The target is a bacterial ABM domain-containing protein.

Target sequence: MSKHLVFYVEFDVKPECVDKFVKGATGVLEAMSHEDTFVSTYFHRHADNPNKFTLYERWDEPSMDDFMKNQLQGKSYRDEYEAYLPDLLASPRKFTVLDPVDEWESK

Starting nanobody, numbered sequentially along its chain: EVQLVESGGGLVQPGRSLTLSCAASGFTFSNYIMGWYRQAPGKQRELVAAIAGSGTYYADSVKGRFTISRDNAKNSIYLQMNSLRPEDTALYYCAAIGYYGVGDLYWGQGTQVTVSS

Co-folded model of the target and the binder:
């Protein structure tokens, strides 16, 4: 049984910044999907609030500290996005590490 | 304890330059996006410049005039402010902005920049 790092990210985006946010986030997500330890991510907008977005991320990393070292500090492809992201958000993004309980996936 | 200590503010004439400095301690410096915010009297605090790794961001009002830089070995960031205008008058705050799950937003006490003839 492989231990994956799983976390959930919530974004509250300024209404006028939604298009820039989606474009920037999509670019970073595309780049990160090629990383050796990347497992999956799902990027959604809230159905009842067009300014709220979520990421559900799964990584083959031992911990959040290892993720930060390996994927954030050492990877330049997200640097520009991370620099301007705070200006796009109505409030700081909310980050929650999750412990896996179980999962099911159809073929 | 997280500490962010700004310095370098002052009273200057329009068109002059200042360099702000911020020394950081109490956290793993490389885990944070670093930035400068400012707050003028009666205004909300606004992001002026930010730096993440080698990536930079500048507010439109300061592009081409201000330059942010970062020295990870000294746990410090700097803001070079050129061609200062009266509209740049504000209390300037150093900020540490957490990446995923690494703290929230931390602030210094601020350093005052006043641009007046």
């Amino acid at each position: 049984m492989s231990k994956h790092l799983v976390f959930y990210v919530e974004f509250d985006v300024k209404p006028e910044c939604v298009d820039k946010f989606v474009k920037g986030a999509t670019g970073v997500l595309e780049a990160m999907s090629h990383e050796d330890t990347f497992v999956s991510t799902y990027f959604h907008r809230h159905a009842d609030n067009p300014n709220k977005f979520t990421l559900y991320e799964r990584w083959d990393e031992p911990s959040m500290d290892d993720f930060m070292k390996n994927q954030l500090q050492g990877k330049s492809y997200r640097d520009e996005y991370e620099a301007y992201l705070p200006d796009l958000l109505a409030s700081p993004r909310k980050f929650t590490v999750l412990d896996p309980v179980d999962e099911w996936e159809s073929k | 304890e997280v500490q962010l200590v700004e310095s370098g503010g002052g009273l200057v004439q329009p068109g002059r330059s200042l360099t702000l400095s911020c020394a950081a301690s109490g956290f793993t410096f490389s885990n944070y996006i670093m930035g400068w915010y400012r707050q003028a009297p009666g205004k909300q605090r606004e992001l002026v410049a930010a730096i993440a790794g080698s990536g930079t961001y500048y507010a439109d009002s300061v592009k081409g005039r201000f330059t942010i830089s970062r020295d990870n070995a000294k746990n410090s960031i700097y803001l070079q402010m050129n061609s200062l205008r009266p509209e740049d008058t504000a209390l300037y705050y150093c900020a540490a902005i957490g990446y995923y799950g690494v703290g929230d937003l931390y602030w210094g006490q601020g350093t005052q920049v006043t641009v007046s003839s």

All structures and binding outcomes here are predicted by computation, and none is measured.

The first mutant is Y57P, in CDR2 of the binder, where the tyrosine rests against target A83, Y84 and D87 and hydrogen bonds to D87. It is inferior by the score, so the starting design remains the incumbent. No reliable pose emerges, perhaps because proline restricts the backbone and removes its amide hydrogen.

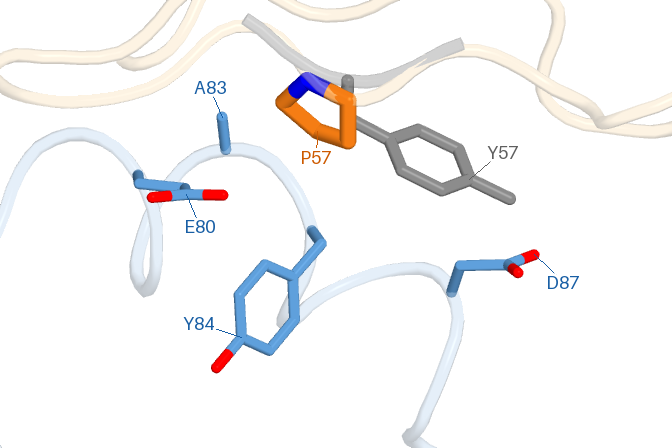
Y57P overlaid on the earlier pose, with the old side chain gray, the new one orange, and target E80, A83, Y84 and D87 blue. Each close-up shows one of several predicted models, with close polar atoms joined by dashes; the discussion ignores those that don't recur across predictions.

G98P replaces a CDR3 glycine that has no consistent contact with the target. The mutant is superior by the score and becomes the incumbent. Proline only grazes target R93, so the benefit probably comes from stiffening the loop in a useful shape.

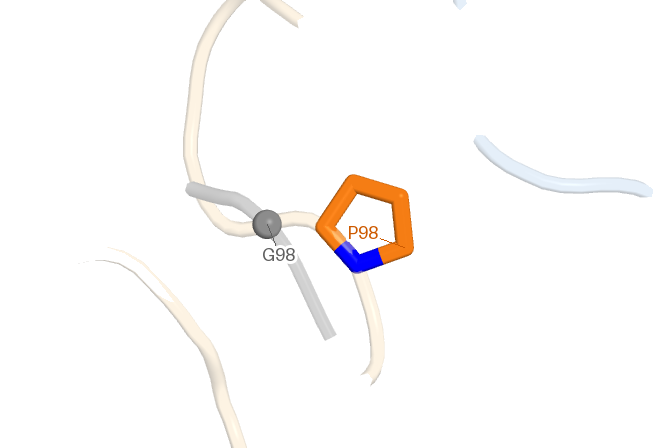
G98P, with no target residue near enough to draw.

In CDR1, I33H changes an isoleucine lying against target E82. The replacement is expected to reduce affinity. Histidine hydrogen bonds to the side chain and backbone of E82 and touches target P86, but binder Y57 loses target D87, and binder Y100 loses target F67. These losses may outweigh the new contacts.

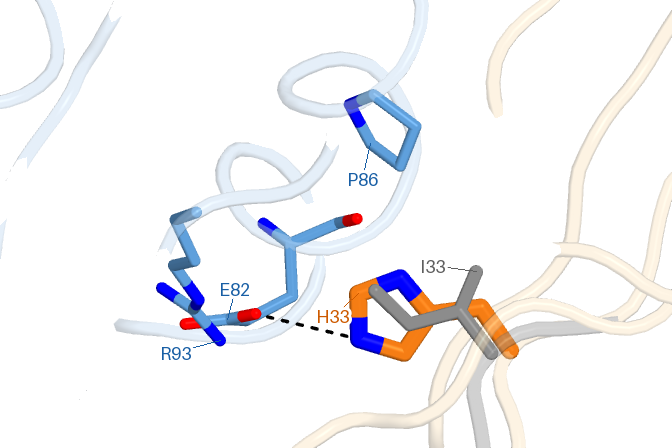
I33H beside target E82, P86 and R93.

S54D alters a CDR2 serine whose backbone and side chain both hydrogen bond to target D79. By the score it is level with the incumbent, and serine stays. The backbone bond survives, while the side-chain bond gives way to two nearby negative charges. The contacts do not explain why this costs so little.

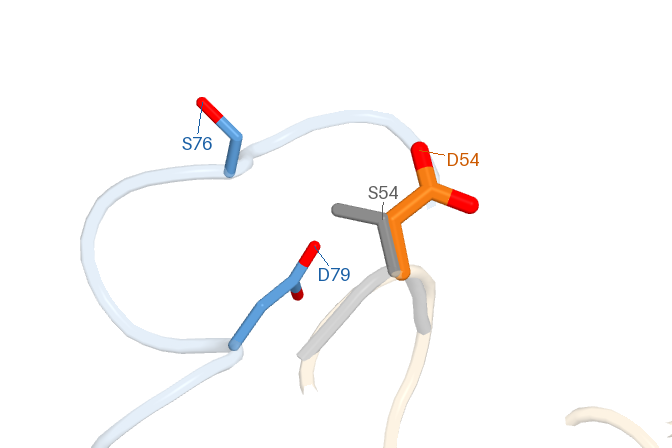
S54D near target S76 and D79.

Y99F removes the hydroxyl from a CDR3 tyrosine that sits against target L72 and E82. This mutant is inferior by the score. Phenylalanine keeps both contacts, leaving the cause unclear, though a hydroxyl may suit the partly polar surroundings better than a bare ring.

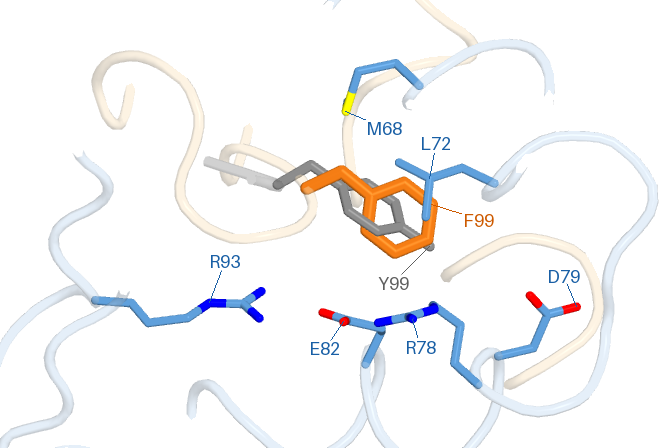
Y99F among target L72, R78, D79 and E82.

G53Y puts an aromatic ring on a CDR2 glycine that just brushes target D79. It is expected to reduce affinity greatly, and the complex cannot be modelled with confidence. The loop may lack room for the ring, or need a backbone conformation that glycine adopts most easily.

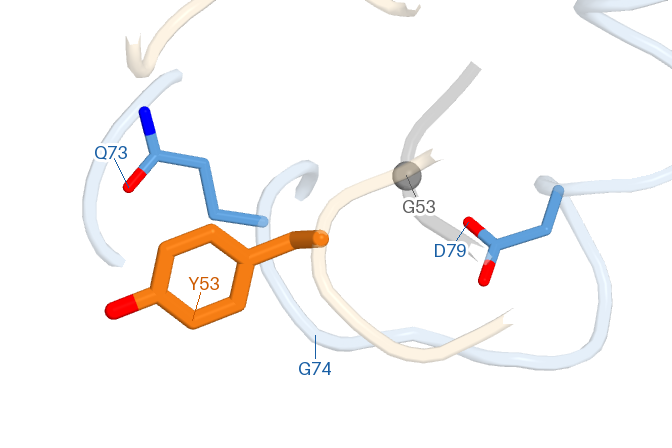
G53Y with target Q73, G74 and D79.

Y57R returns to the tyrosine that meets target A83, Y84 and D87. The mutant is far inferior by the score and has no dependable pose. Although arginine could in principle pair with D87, its long, flexible side chain may fit poorly against this helix.

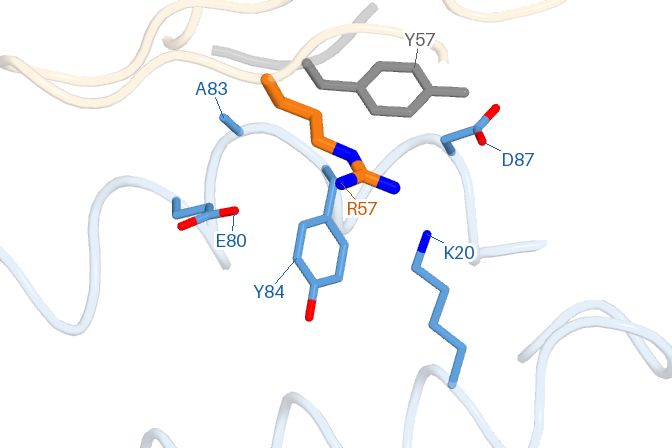
Y57R with target E80, A83, Y84 and D87.

G55I changes another CDR2 glycine, one in light contact with target D79, E80 and A83. Predicted affinity is sharply reduced, and the binder's placement becomes uncertain. A bulky, branched side chain is plausibly too much for a spot so near the helix.

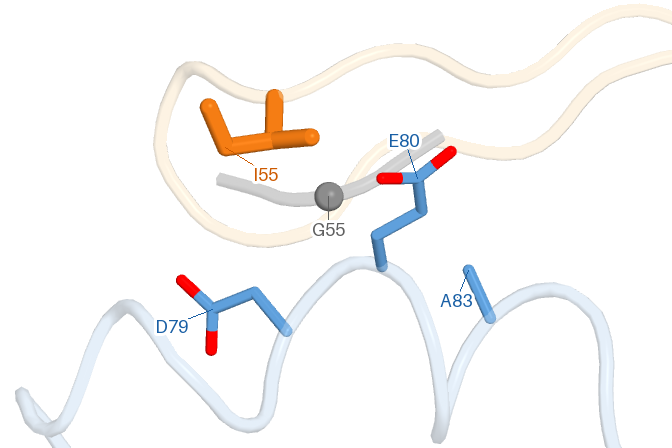
G55I facing target D79, E80 and A83.

I97P replaces the CDR3 isoleucine that leans on target P86. By the score, it is far inferior to the incumbent. No convincing pose is found; the replacement may both remove a useful nonpolar contact and overconstrain the backbone next to binder P98.

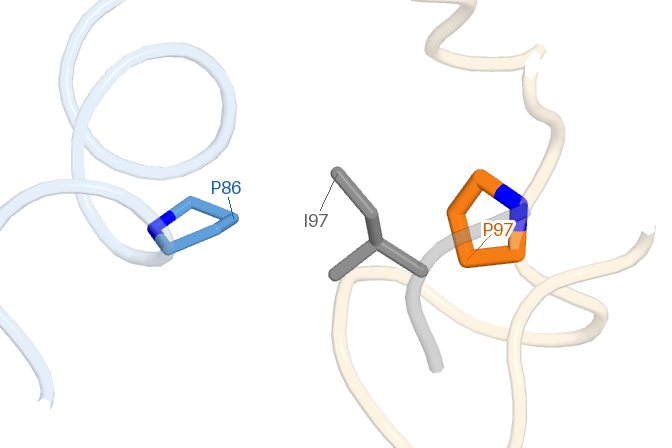
I97P next to target P86.

Y100G removes a CDR3 side chain that nestles among target M64, F67, L72 and F95 and hydrogen bonds to target R78. Affinity is expected to be greatly reduced. The model no longer settles on a binding mode, suggesting that this ring anchors the binder in a largely hydrophobic patch.

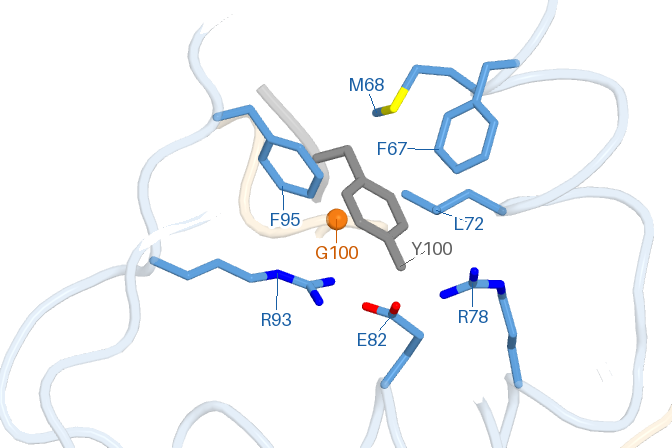
Y100G amid target F67, L72, R78 and F95.

S30Y+S54Y+Y99N alters all three loops. In the incumbent, S30 skims target Q73, S54 hydrogen bonds to target D79, and Y99 contacts target L72 and E82. The combination is far inferior by the score. Y30 remains peripheral, Y54 keeps only the backbone bond, and N99 trades its packing for a hydrogen bond to target R93. Losing the ring at 99 may contribute, but the effects are not separated.

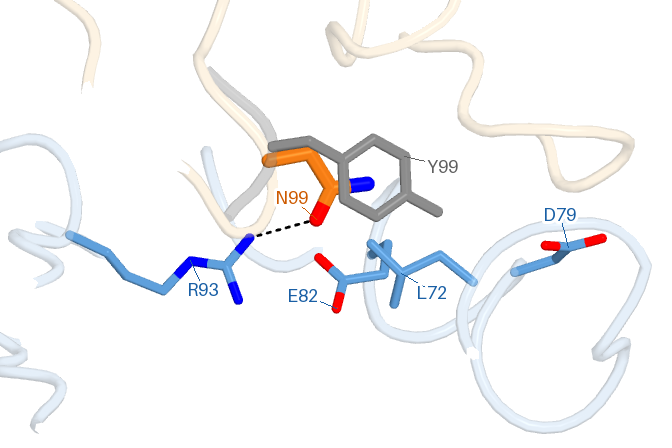
Y99N with target L72, D79, E82 and R93.

N31S+A52N+T56W changes an asparagine touching target M68, an alanine set against target E82 and A83, and a threonine that scarcely reaches A83. Together they are expected to reduce affinity substantially. There is no trustworthy pose to inspect. Crowding at binder position 52 or 56 is plausible, though no single replacement can be blamed.

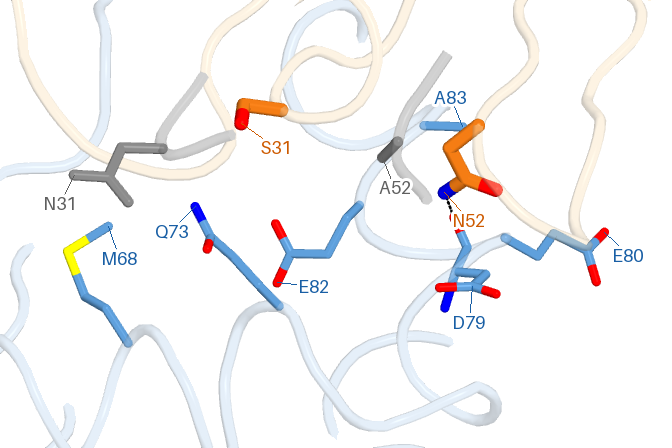
A52N and N31S with target M68, E82 and A83.

S54Y now appears alone, at the serine with two hydrogen bonds to target D79. It is inferior by the score. Tyrosine keeps the backbone bond and reaches target G74 and S76, but the pose moves: binder N31, L47 and A52 lose target M68, D87 and E82, respectively. Fitting the ring seems to cost more than the new contacts repay.

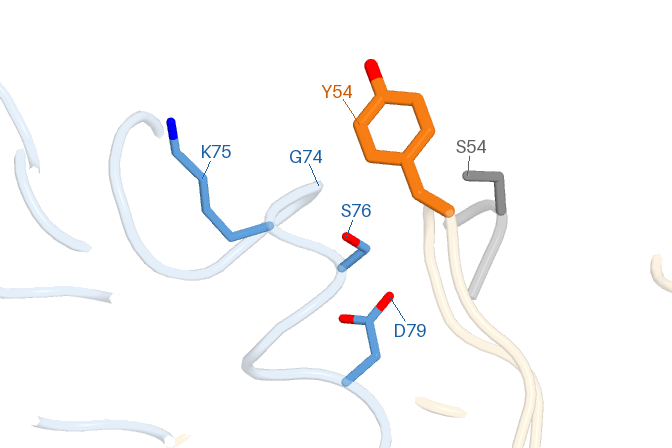
S54Y near target G74, S76 and D79, with the old binder overlaid on the new pose.

N31H exchanges the CDR1 asparagine that rests on target M68. Expected affinity is essentially unchanged, and the incumbent keeps N31. Histidine makes the same contact, suggesting that either side chain can serve here.

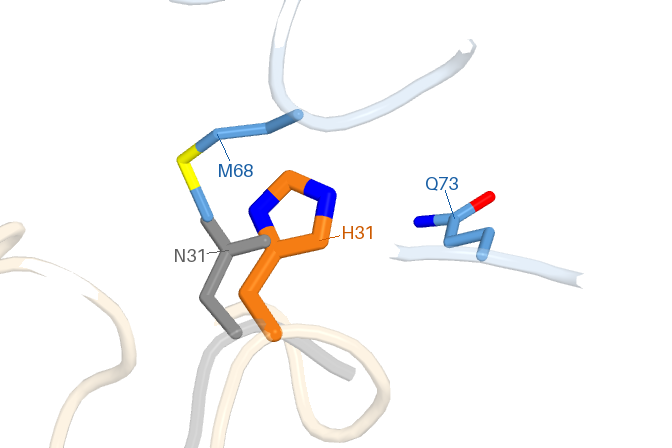
N31H beside target M68 and Q73.

Y57N puts a small amide in place of the tyrosine spanning target A83, Y84 and D87. The mutant is superior by the score, so Y57N joins G98P in the incumbent. Asparagine keeps A83 and Y84 but gives up D87, while binder V102 gains contact with target F95. A compact, neutral residue may let the binder settle better, without proline's backbone constraint or arginine's length and charge.

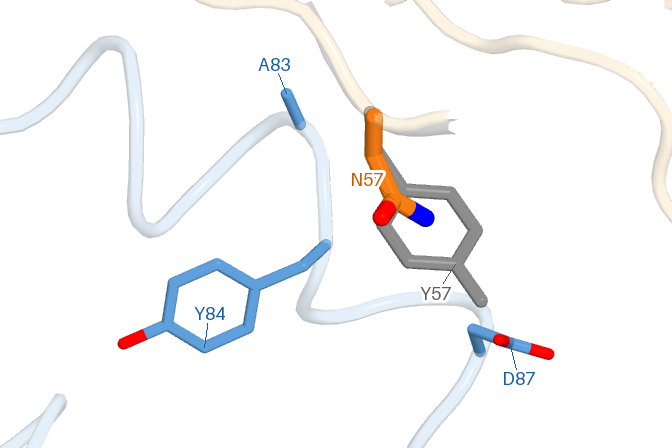
Y57N against target A83, Y84 and D87.

I33T+G55A+V102I changes the isoleucine on target E82, the glycine skimming target D79, E80 and A83, and the valine on target F95. This mutant is expected to enhance affinity greatly, and all three replacements enter the incumbent.

T33 still touches E82 and adds a hydrogen bond to its backbone. A55 sets its methyl against D79 and E80, apparently fitting where isoleucine was too large, and I102 reaches target M68 as well as F95. Elsewhere, the backbone of binder P98 bonds to target R93 and binder Y99 meets target R78, although binder S54 loses both bonds to D79. A closer overall fit is the likely reason, with the credit belonging to the set.

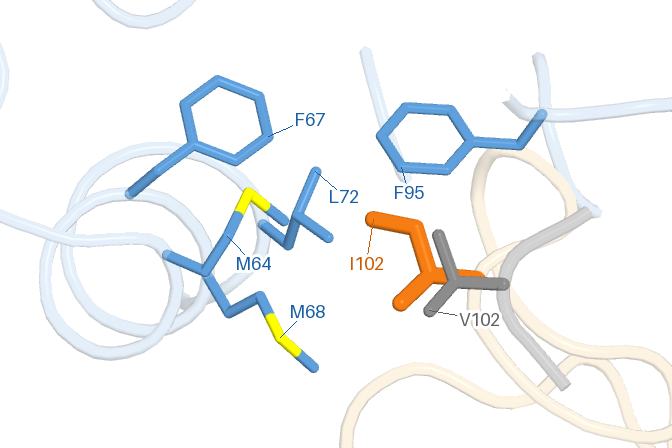
V102I among target M64, F67, M68, L72 and F95.

N31Y+T33G+Y100K replaces the asparagine now on target L72, the threonine bonded to target E82, and the tyrosine surrounded by target V9, E57, F67, L72, R78 and F95. By the score it is far inferior. Y31 touches target Q73, and G33 has no lasting contact. K100 keeps some hydrophobic contacts and forms a salt bridge with target E57, but lies near the positive R78. Repulsion, the missing ring and the lost threonine bond could all contribute.

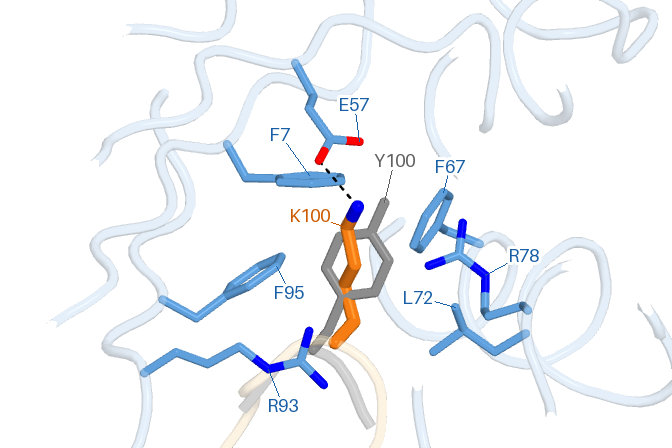
Y100K with target E57, F67, L72, R78 and F95.

In N57H+Y99L+G103P, the original asparagine touches target A83 and Y84, the tyrosine contacts target L72, R78 and E82 and bonds to target D79, and the glycine has no regular partner. The mutant is expected to reduce affinity markedly. H57 restores a hydrogen bond to target D87, L99 loses R78 and D79, and P103 gains no steady contact. Binder T33 and Y100 each lose a hydrogen bond too. The weakened network around CDR3 may be responsible, though the replacements cannot be judged individually.

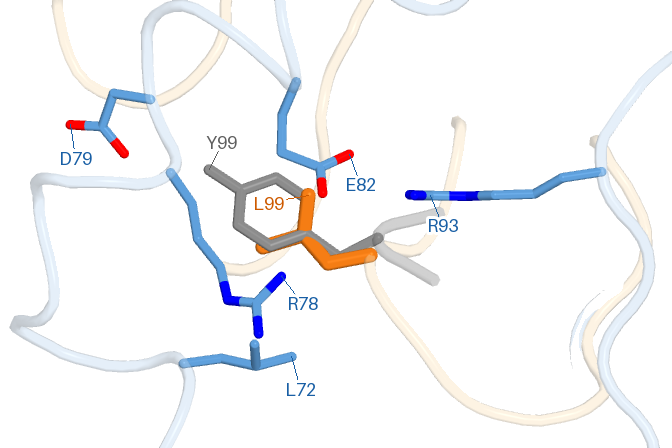
Y99L with target L72, R78, D79 and E82.

T33K places a positive charge where threonine touches target E82 and bonds to its backbone. It is far inferior by the score. Lysine forms a salt bridge with E82, but forfeits the backbone bond and approaches the positive target R93, which loses its bond to binder P98. The charge pair probably cannot repay the disruption around it.

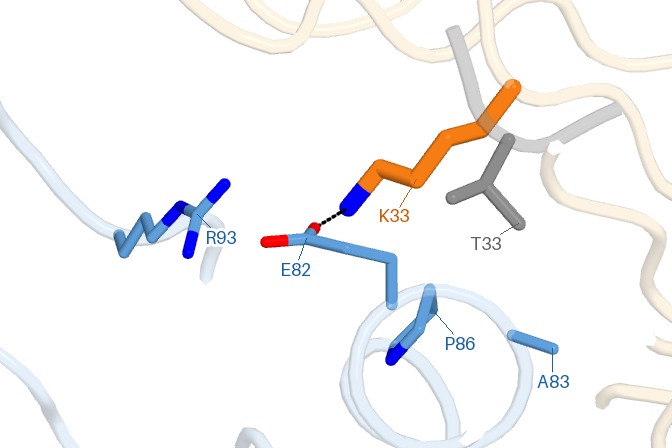
T33K near target E82, A83, P86 and R93.

The best design overall is I33T+G55A+Y57N+G98P+V102I, far superior to the start by the score and with a confidently predicted interface.

Final sequence: EVQLVESGGGLVQPGRSLTLSCAASGFTFSNYTMGWYRQAPGKQRELVAAIAGSATNYADSVKGRFTISRDNAKNSIYLQMNSLRPEDTALYYCAAIPYYGIGDLYWGQGTQVTVSS

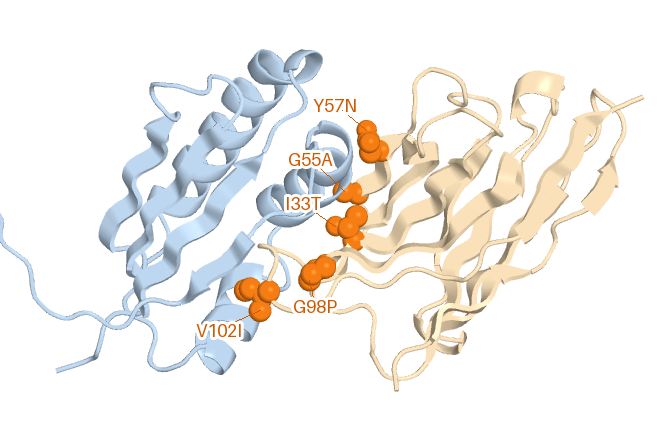
The whole final complex, with the target pale blue, the binder pale orange, and side chains that differ from the start as orange spheres.

The predictions favor a binder that covers this target's hydrophobic patch with CDR3. Binder Y100 is central, setting its ring among target V9, F67, L72 and F95 while hydrogen bonding to target E57 and R78. Position 99 also prefers tyrosine, hydroxyl included. Around them, proline at 98 appears to steady the loop, and isoleucines at 97 and 102 cover target P86 and the target M68 and F95 pair, respectively.

Along the target helix from D79 to D87, the models favor small, neutral binder residues: threonine at 33, alanine at 52 and 55, glycine at 53 and asparagine at 57, with T33, A55 and I102 supported as a group. They disfavor bulky side chains at 53 to 55, proline at 57 or 97, and loss of either tyrosine at 99 or 100. Long positive side chains at 33 or 57 also lower predicted affinity despite the acidic surface, where close fit appears to matter more than an added salt bridge.